The target was a chemotaxis phosphatase CheX-like domain-containing protein from Lachnospiraceae.

Target sequence: MEDIRDILRIPGREVMAVTKILAGVDLEKIDSKQCRDSDIITVMIHTRGFFLANIRCEMNHDMYRQILSGMYGGGMPPEEERALYINEYMNVVCGRIVSKINTLTDSVSKLSVPEYFGENDPDYGRDEQAYHIMLVYRNGQGFVRFIIQFEFQQNGGDDV

Starting minibinder sequence: MREYTEEEDEEDKAALLRVLRGKRDEPGMKELLEKAFRYLYRQVEKVASESPRVRRLRRRMRRVARNGVGGASEDELRRLIQESLEVLADE

Here is the predicted structure of the unmutated complex.
Amino acid sequence: MEDIRDILRIPGREVMAVTKILAGVDLEKIDSKQCRDSDIITVMIHTRGFFLANIRCEMNHDMYRQILSGMYGGGMPPEEERALYINEYMNVVCGRIVSKINTLTDSVSKLSVPEYFGENDPDYGRDEQAYHIMLVYRNGQGFVRFIIQFEFQQNGGDDV
Amino acid sequence: MREYTEEEDEEDKAALLRVLRGKRDEPGMKELLEKAFRYLYRQVEKVASESPRVRRLRRRMRRVARNGVGGASEDELRRLIQESLEVLADE
């Protein structure tokens, strides 16, 4: 019997695990209200299917450098390649989130291609009434925030 | 301190899943929100953490439950549902 909490804890676990695996960065979970924004790098991805979500990843420059350096194997990738590394990071994190939710719920959901915005804050209106979770992590002076706005679509025999 | 049956728990969970499908104007939405609240209240009571965030949420939810869930506004229920999702995802 699947408690909603089992589903809701998947994103945080996968964010921490993937960030460690891909970049060697140990994330410490912090309260979402303890985070201050300055010069944020943004990347977004969405899903379709049972788990219908818009996932926004925001990081400060320190976290951006930590993730890129970890994935690149030290130093920084050339500037023209940096978006590709961040998009790959986002793709792996969110791919594992969706995969684990699909398995736990016996459902089907698929990712879009990541959209890298860099320091540009996308001009998406947010539905302030949409349900969401916010996960915030740090390592040293770096922080990363995941904002997941989501719905669960029903699959069984219904025409929608 | 009423015990909840497995059937009541599944009904309230199903109501939460319908609330999470996201359309505000669904007929009977207030009843769905009340059931979703009751399910999440039981889940939040199970959280082991005693952080200030969890304590504040529990206090607000206990007040609503004590005063009668039907007396809470739709907006208040939506805010408590949202905060419960955040707590359950984090804690």

All structures and binding effects described here were computed, and none was tested by experiment.

## Mutant 1: A89F

A89F, in the binder's fourth helix, was predicted to bind far worse than the starting design, which remained the baseline. Ala89 had nestled against target Leu8 and Ile133. The mutant could not be placed reliably on the target, so its contacts were unknown, but the ring may have been too bulky.

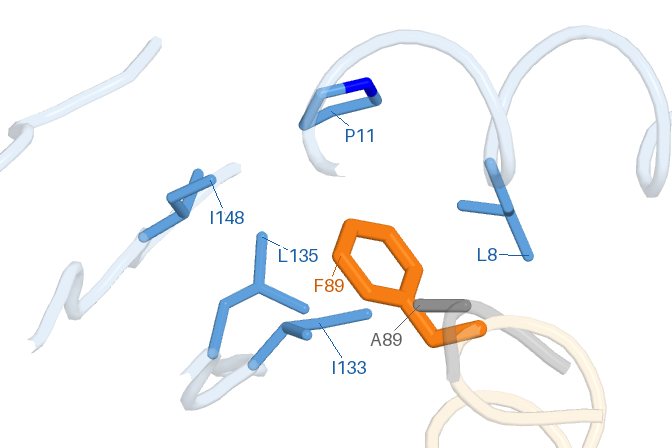
A89F near target Leu8 and Ile133, with the old side chain gray, the new one orange and target residues blue. In every panel, a dashed line is a polar contact in that particular model; the text follows the consensus of the predictions, so the two can differ.

## Mutant 2: R21S

R21S, in the first helix, improved predicted binding and became the baseline. Arg21 had rested against target Gln154, whereas Ser21 hydrogen-bonded through its backbone to target Gln153. Binder Leu20 also gained a backbone-to-backbone hydrogen bond with target Phe152. The smaller residue may have let the main chains approach, outweighing hydrogen bonds lost elsewhere.

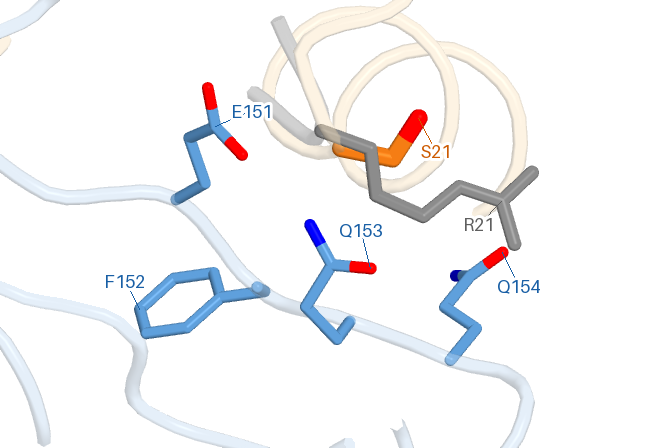
R21S beside target Phe152, Gln153 and Gln154.

## Mutant 3: A89F

On the new baseline, A89F sharply reduced predicted binding and was discarded. The ring kept alanine's partners, target Leu8 and Ile133, and also reached Arg5 and Arg9. However, binder Tyr39, Leu85 and Leu88 lost packing against the target's N-terminal helix, suggesting that the added bulk displaced neighboring contacts.

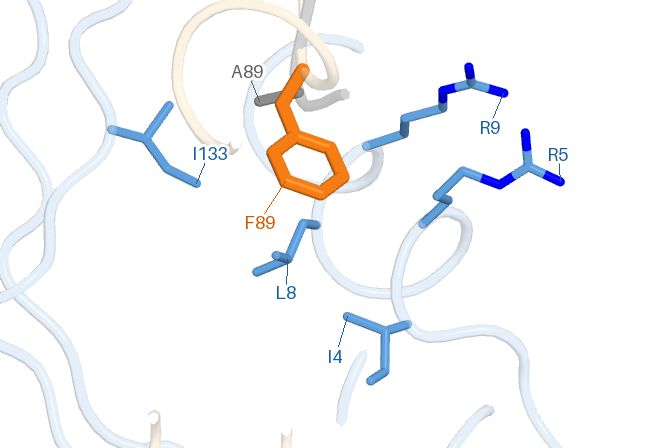
A89F among target Arg5, Leu8, Arg9 and Ile133.

## Mutant 4: E86Q

E86Q, in the fourth helix, was predicted to boost binding and was carried forward. Glu86 had only grazed target His132 and Ile133. Gln86 packed against Ile133 and hydrogen-bonded to the backbone of target Met134, while binder Tyr39 and Gln82 regained hydrogen bonds. A neutral amide, able to donate as well as accept such bonds, probably suited this strand better than a carboxylate.

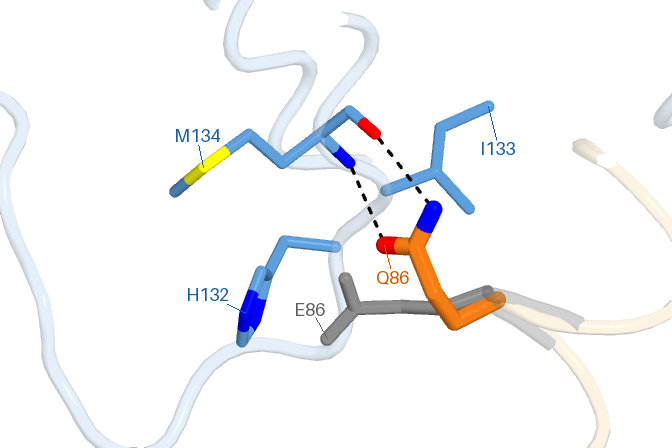
E86Q alongside target His132, Ile133 and Met134.

## Mutant 5: V47A

The loop substitution V47A left predicted binding essentially unchanged and was not kept. Valine and alanine both merely brushed target Arg5. New contacts nearby, including a salt bridge from binder Lys46 to target Asp3, brought no net benefit.

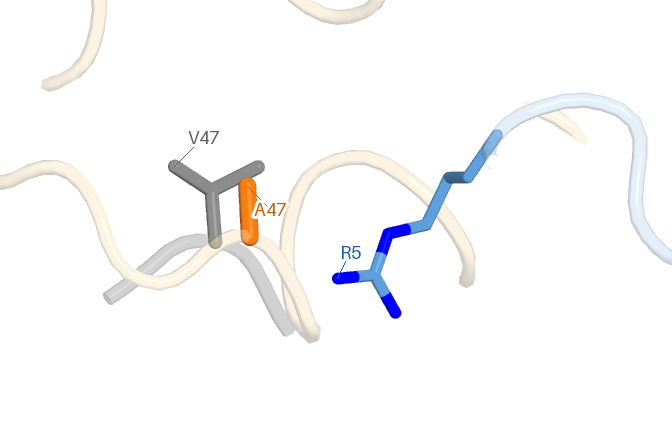
V47A near target Arg5.

## Mutant 6: Q86R

With Q86R, predicted binding was about the same, so Gln86 stayed. Arginine gave up the hydrogen bond to the target Met134 backbone but lay against His132 and Met134. Packing by its long side chain may have compensated, which implied that the bond was dispensable.

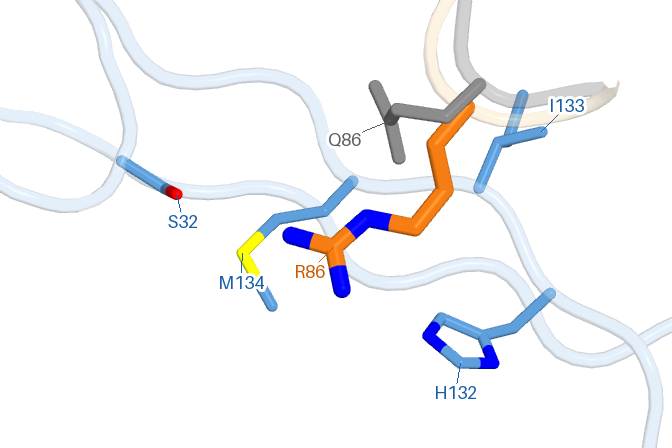
Q86R beside target His132, Ile133 and Met134.

## Mutant 7: K13L

K13L, in the first helix, made little difference to predicted binding and was not adopted. Lys13 had packed against target Met1 and hydrogen-bonded to its backbone, while leucine only skimmed Met1, Glu2 and Ile4. Those lysine contacts apparently contributed little in this baseline.

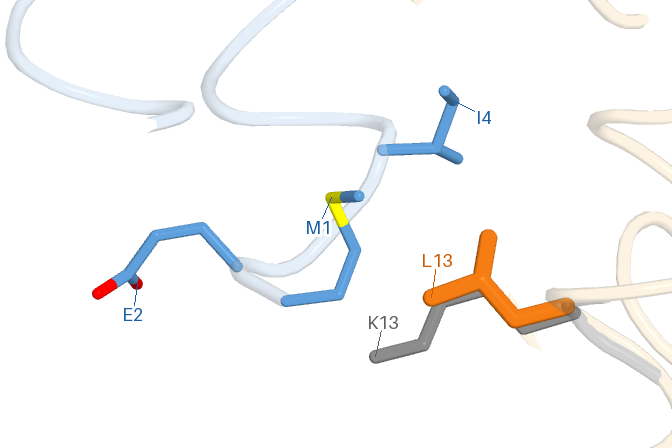
K13L near target Met1, Glu2 and Ile4.

## Mutant 8: E10D

The E10D mutant was predicted to bind about as well as the baseline, which stood. Neither acid made a lasting target contact from this first-helix position, which probably explained why shortening was tolerated.

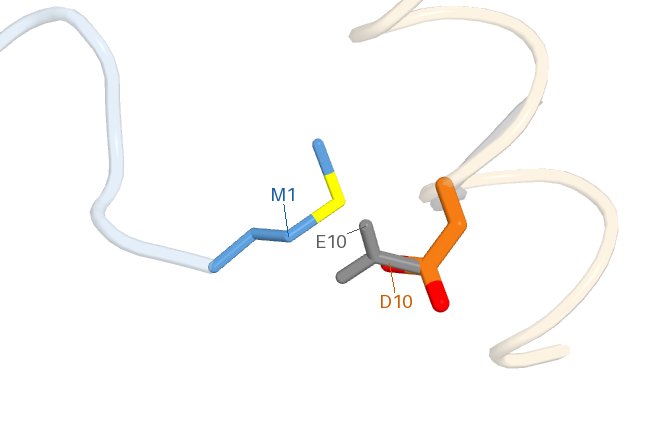
E10D with target Met1.

## Mutant 9: Q82N

Q82N, in the fourth helix, was predicted to diminish binding and was dropped. Gln82 had packed against target His132 and hydrogen-bonded to both its backbone and its side chain. Asparagine kept the backbone bond and touched target Tyr131, but lost the bond to the histidine ring. Being one methylene shorter, it presumably could not reach both groups.

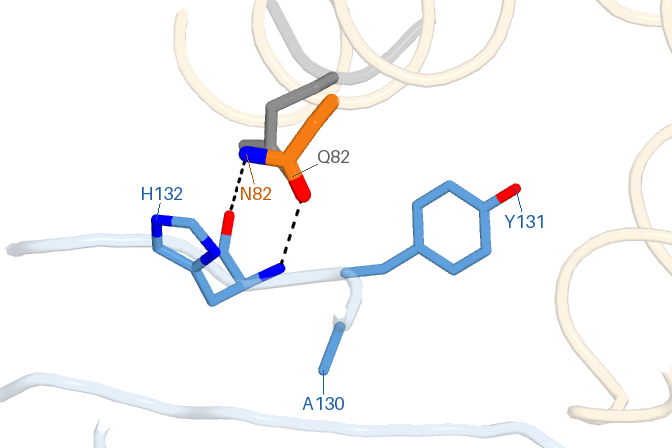
Q82N beside target Tyr131 and His132.

## Mutant 10: V47A and E91D

Together, V47A and E91D left predicted binding roughly unchanged, and neither was retained. At the binder's C-terminus, Asp91 formed a salt bridge with target Arg9 in place of the hydrogen bond from Glu91's backbone to target Arg5. Binder position 47 stayed marginal. Binder Gln43 gained a hydrogen bond to Arg5, but binder Lys46 brought a like charge near that arginine, so gains and losses may have canceled.

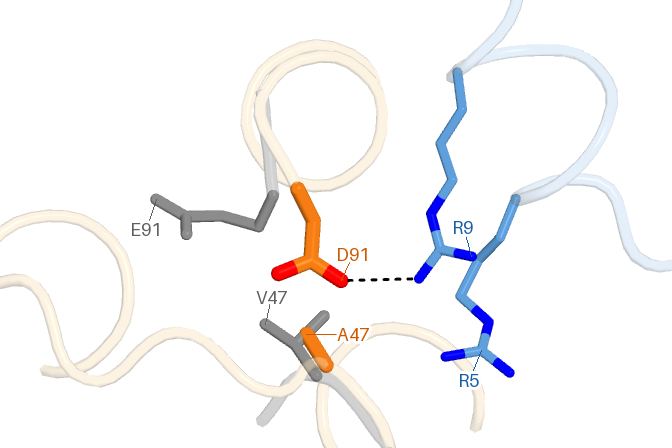
E91D and V47A with target Arg5 and Arg9.

## Mutant 11: R18V

Predicted binding held about level with R18V, and the baseline was kept. Arg18, in the first helix, had scarcely reached target Gln154, and valine found no consistent partner. The position appeared peripheral.

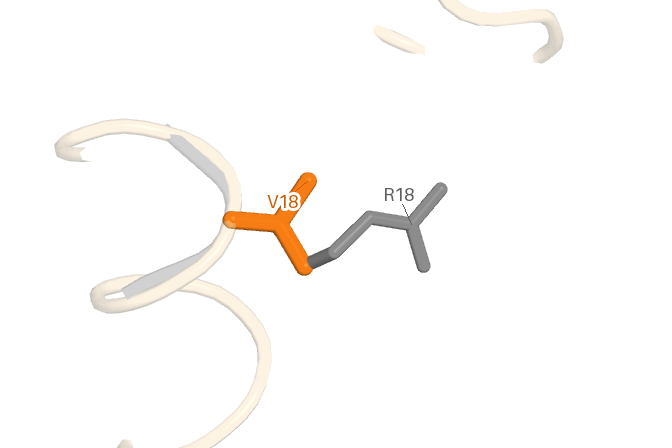
R18V, with no target residue close enough to be drawn.

## Mutant 12: E91A

E91A had little effect on predicted binding and was set aside. The hydrogen bond from this residue's backbone to target Arg5 disappeared, leaving alanine in faint contact with target Arg9. A new bond from binder Gln43 to Arg5 may have made up the difference.

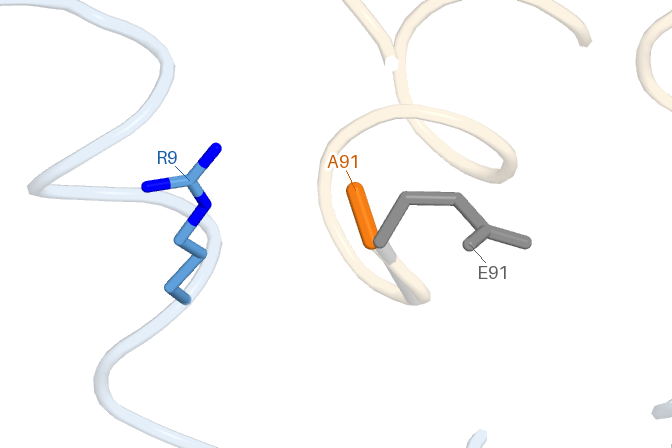
E91A near target Arg9.

## Mutant 13: Q86I

The Q86I mutant was predicted to bind far worse, so glutamine remained. Isoleucine lost the hydrogen bond to the target Met134 backbone and hardly met that strand. Farther away, binder Leu20 and Ser21 lost their hold on target Phe152 and Gln153. Unlike flexible arginine, the β-branched side chain offered no replacement packing, and it may have shifted the whole binder.

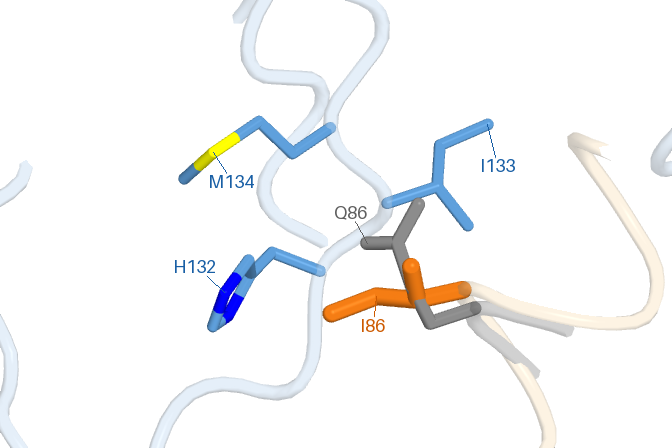
Q86I alongside target His132, Ile133 and Met134.

## Mutant 14: L17Y and L88V

The combination of L17Y and L88V improved predicted binding and became the baseline. In the first helix, Leu17 had contacted target Met1, Phe152 and Gln154. Tyr17 kept Met1 and Phe152, added Ile4 and Ile7, and hydrogen-bonded to the backbone of target Glu2. In the fourth helix, Val88 packed against target Arg5 and Leu8, as leucine had. Binder Lys13 and Glu91 gained salt bridges with target Asp3 and Arg5, respectively. A hydroxyl-tipped ring plausibly suited this hydrophobic patch bordered by backbone, but neither substitution was tested alone, so the gain belonged to the pair.

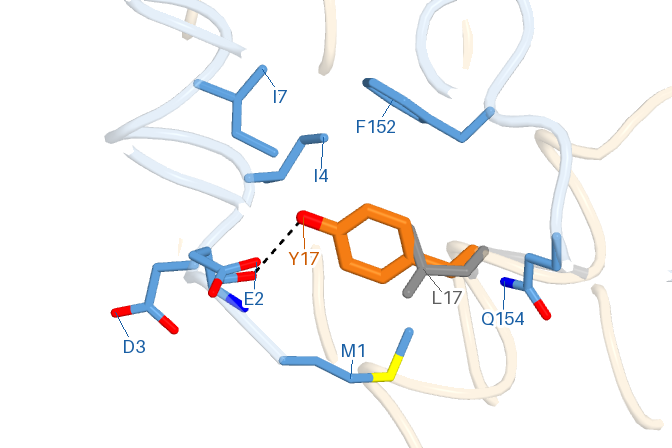
L17Y among target Met1, Glu2, Ile4, Ile7 and Phe152.

## Mutant 15: E91D

E91D by itself left predicted binding nearly unchanged and was not carried forward. Glu91 had formed salt bridges with target Arg5 and Arg9, and the shorter aspartate kept only Arg5. The Arg9 pairing therefore seemed to add little.

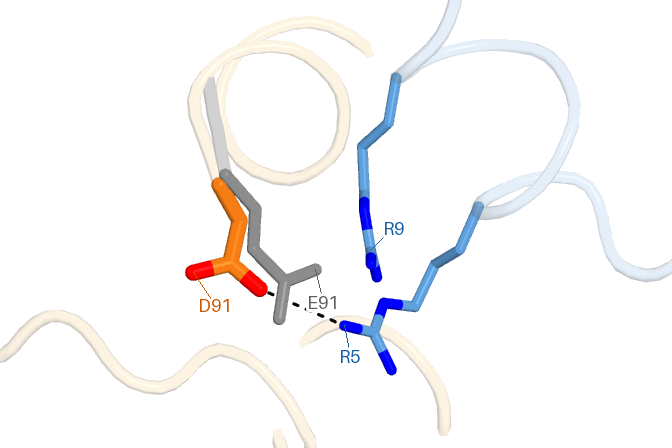
E91D beside target Arg5 and Arg9.

## Mutant 16: K13F

K13F reduced predicted binding and was rejected. Phenylalanine lay against target Met1, Glu2 and Ile4 but could not reproduce lysine's salt bridge to Asp3 or its hydrogen bond to the Met1 backbone. Binder Tyr17 also lost its packing against Met1 and its bond to Glu2. Leucine had been tolerated here before the salt bridge and Tyr17 were present, so the penalty may have reflected these newer interactions, the ring's bulk, or both.

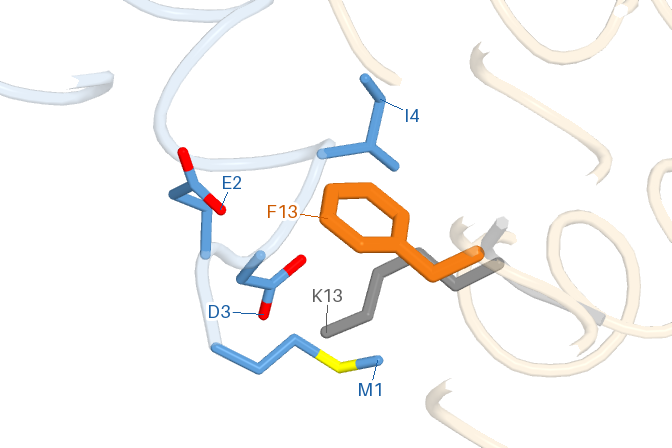
K13F near target Met1, Glu2, Asp3 and Ile4.

## What the predictions favored

The best design carried L17Y, R21S, E86Q and L88V, and was predicted to bind far better than the starting design.

Final sequence: MREYTEEEDEEDKAALYRVLSGKRDEPGMKELLEKAFRYLYRQVEKVASESPRVRRLRRRMRRVARNGVGGASEDELRRLIQESLQVVADE

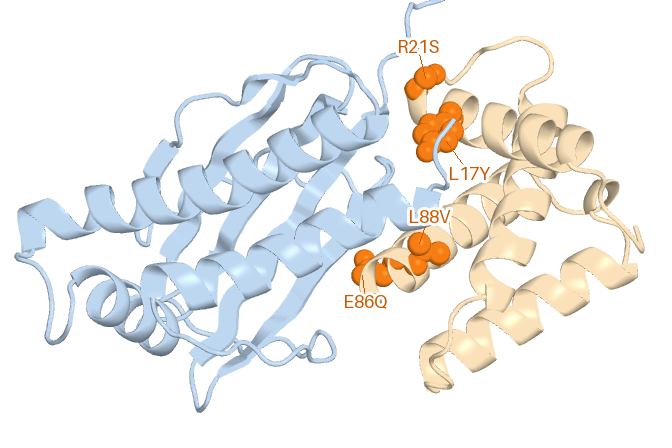
The final complex, with the target pale blue, the binder pale orange and side chains that differ from the start as orange spheres.

The predictions favored a binder that covered the target's N-terminal region, its Tyr131 to Met134 stretch and Phe152. Binder Leu16, Val19, Leu20, Tyr39, Ile81 and Leu85 supplied hydrophobic packing, although none was varied. The first helix did best with a small serine at 21 and with tyrosine at 17, tested only alongside valine at 88. Lysine at 13 complemented target Asp3. In the fourth helix, long polar side chains suited the target strand, with glutamine at 82 and glutamine or arginine at 86, while position 89 favored compact alanine.

The choices to avoid, according to the predictions, were above all phenylalanine at binder position 89 and isoleucine at 86, followed by glutamate at 86, asparagine at 82 and phenylalanine at 13. Binder positions 10, 18, 47 and 91 tolerated the substitutions tried but gained nothing from them.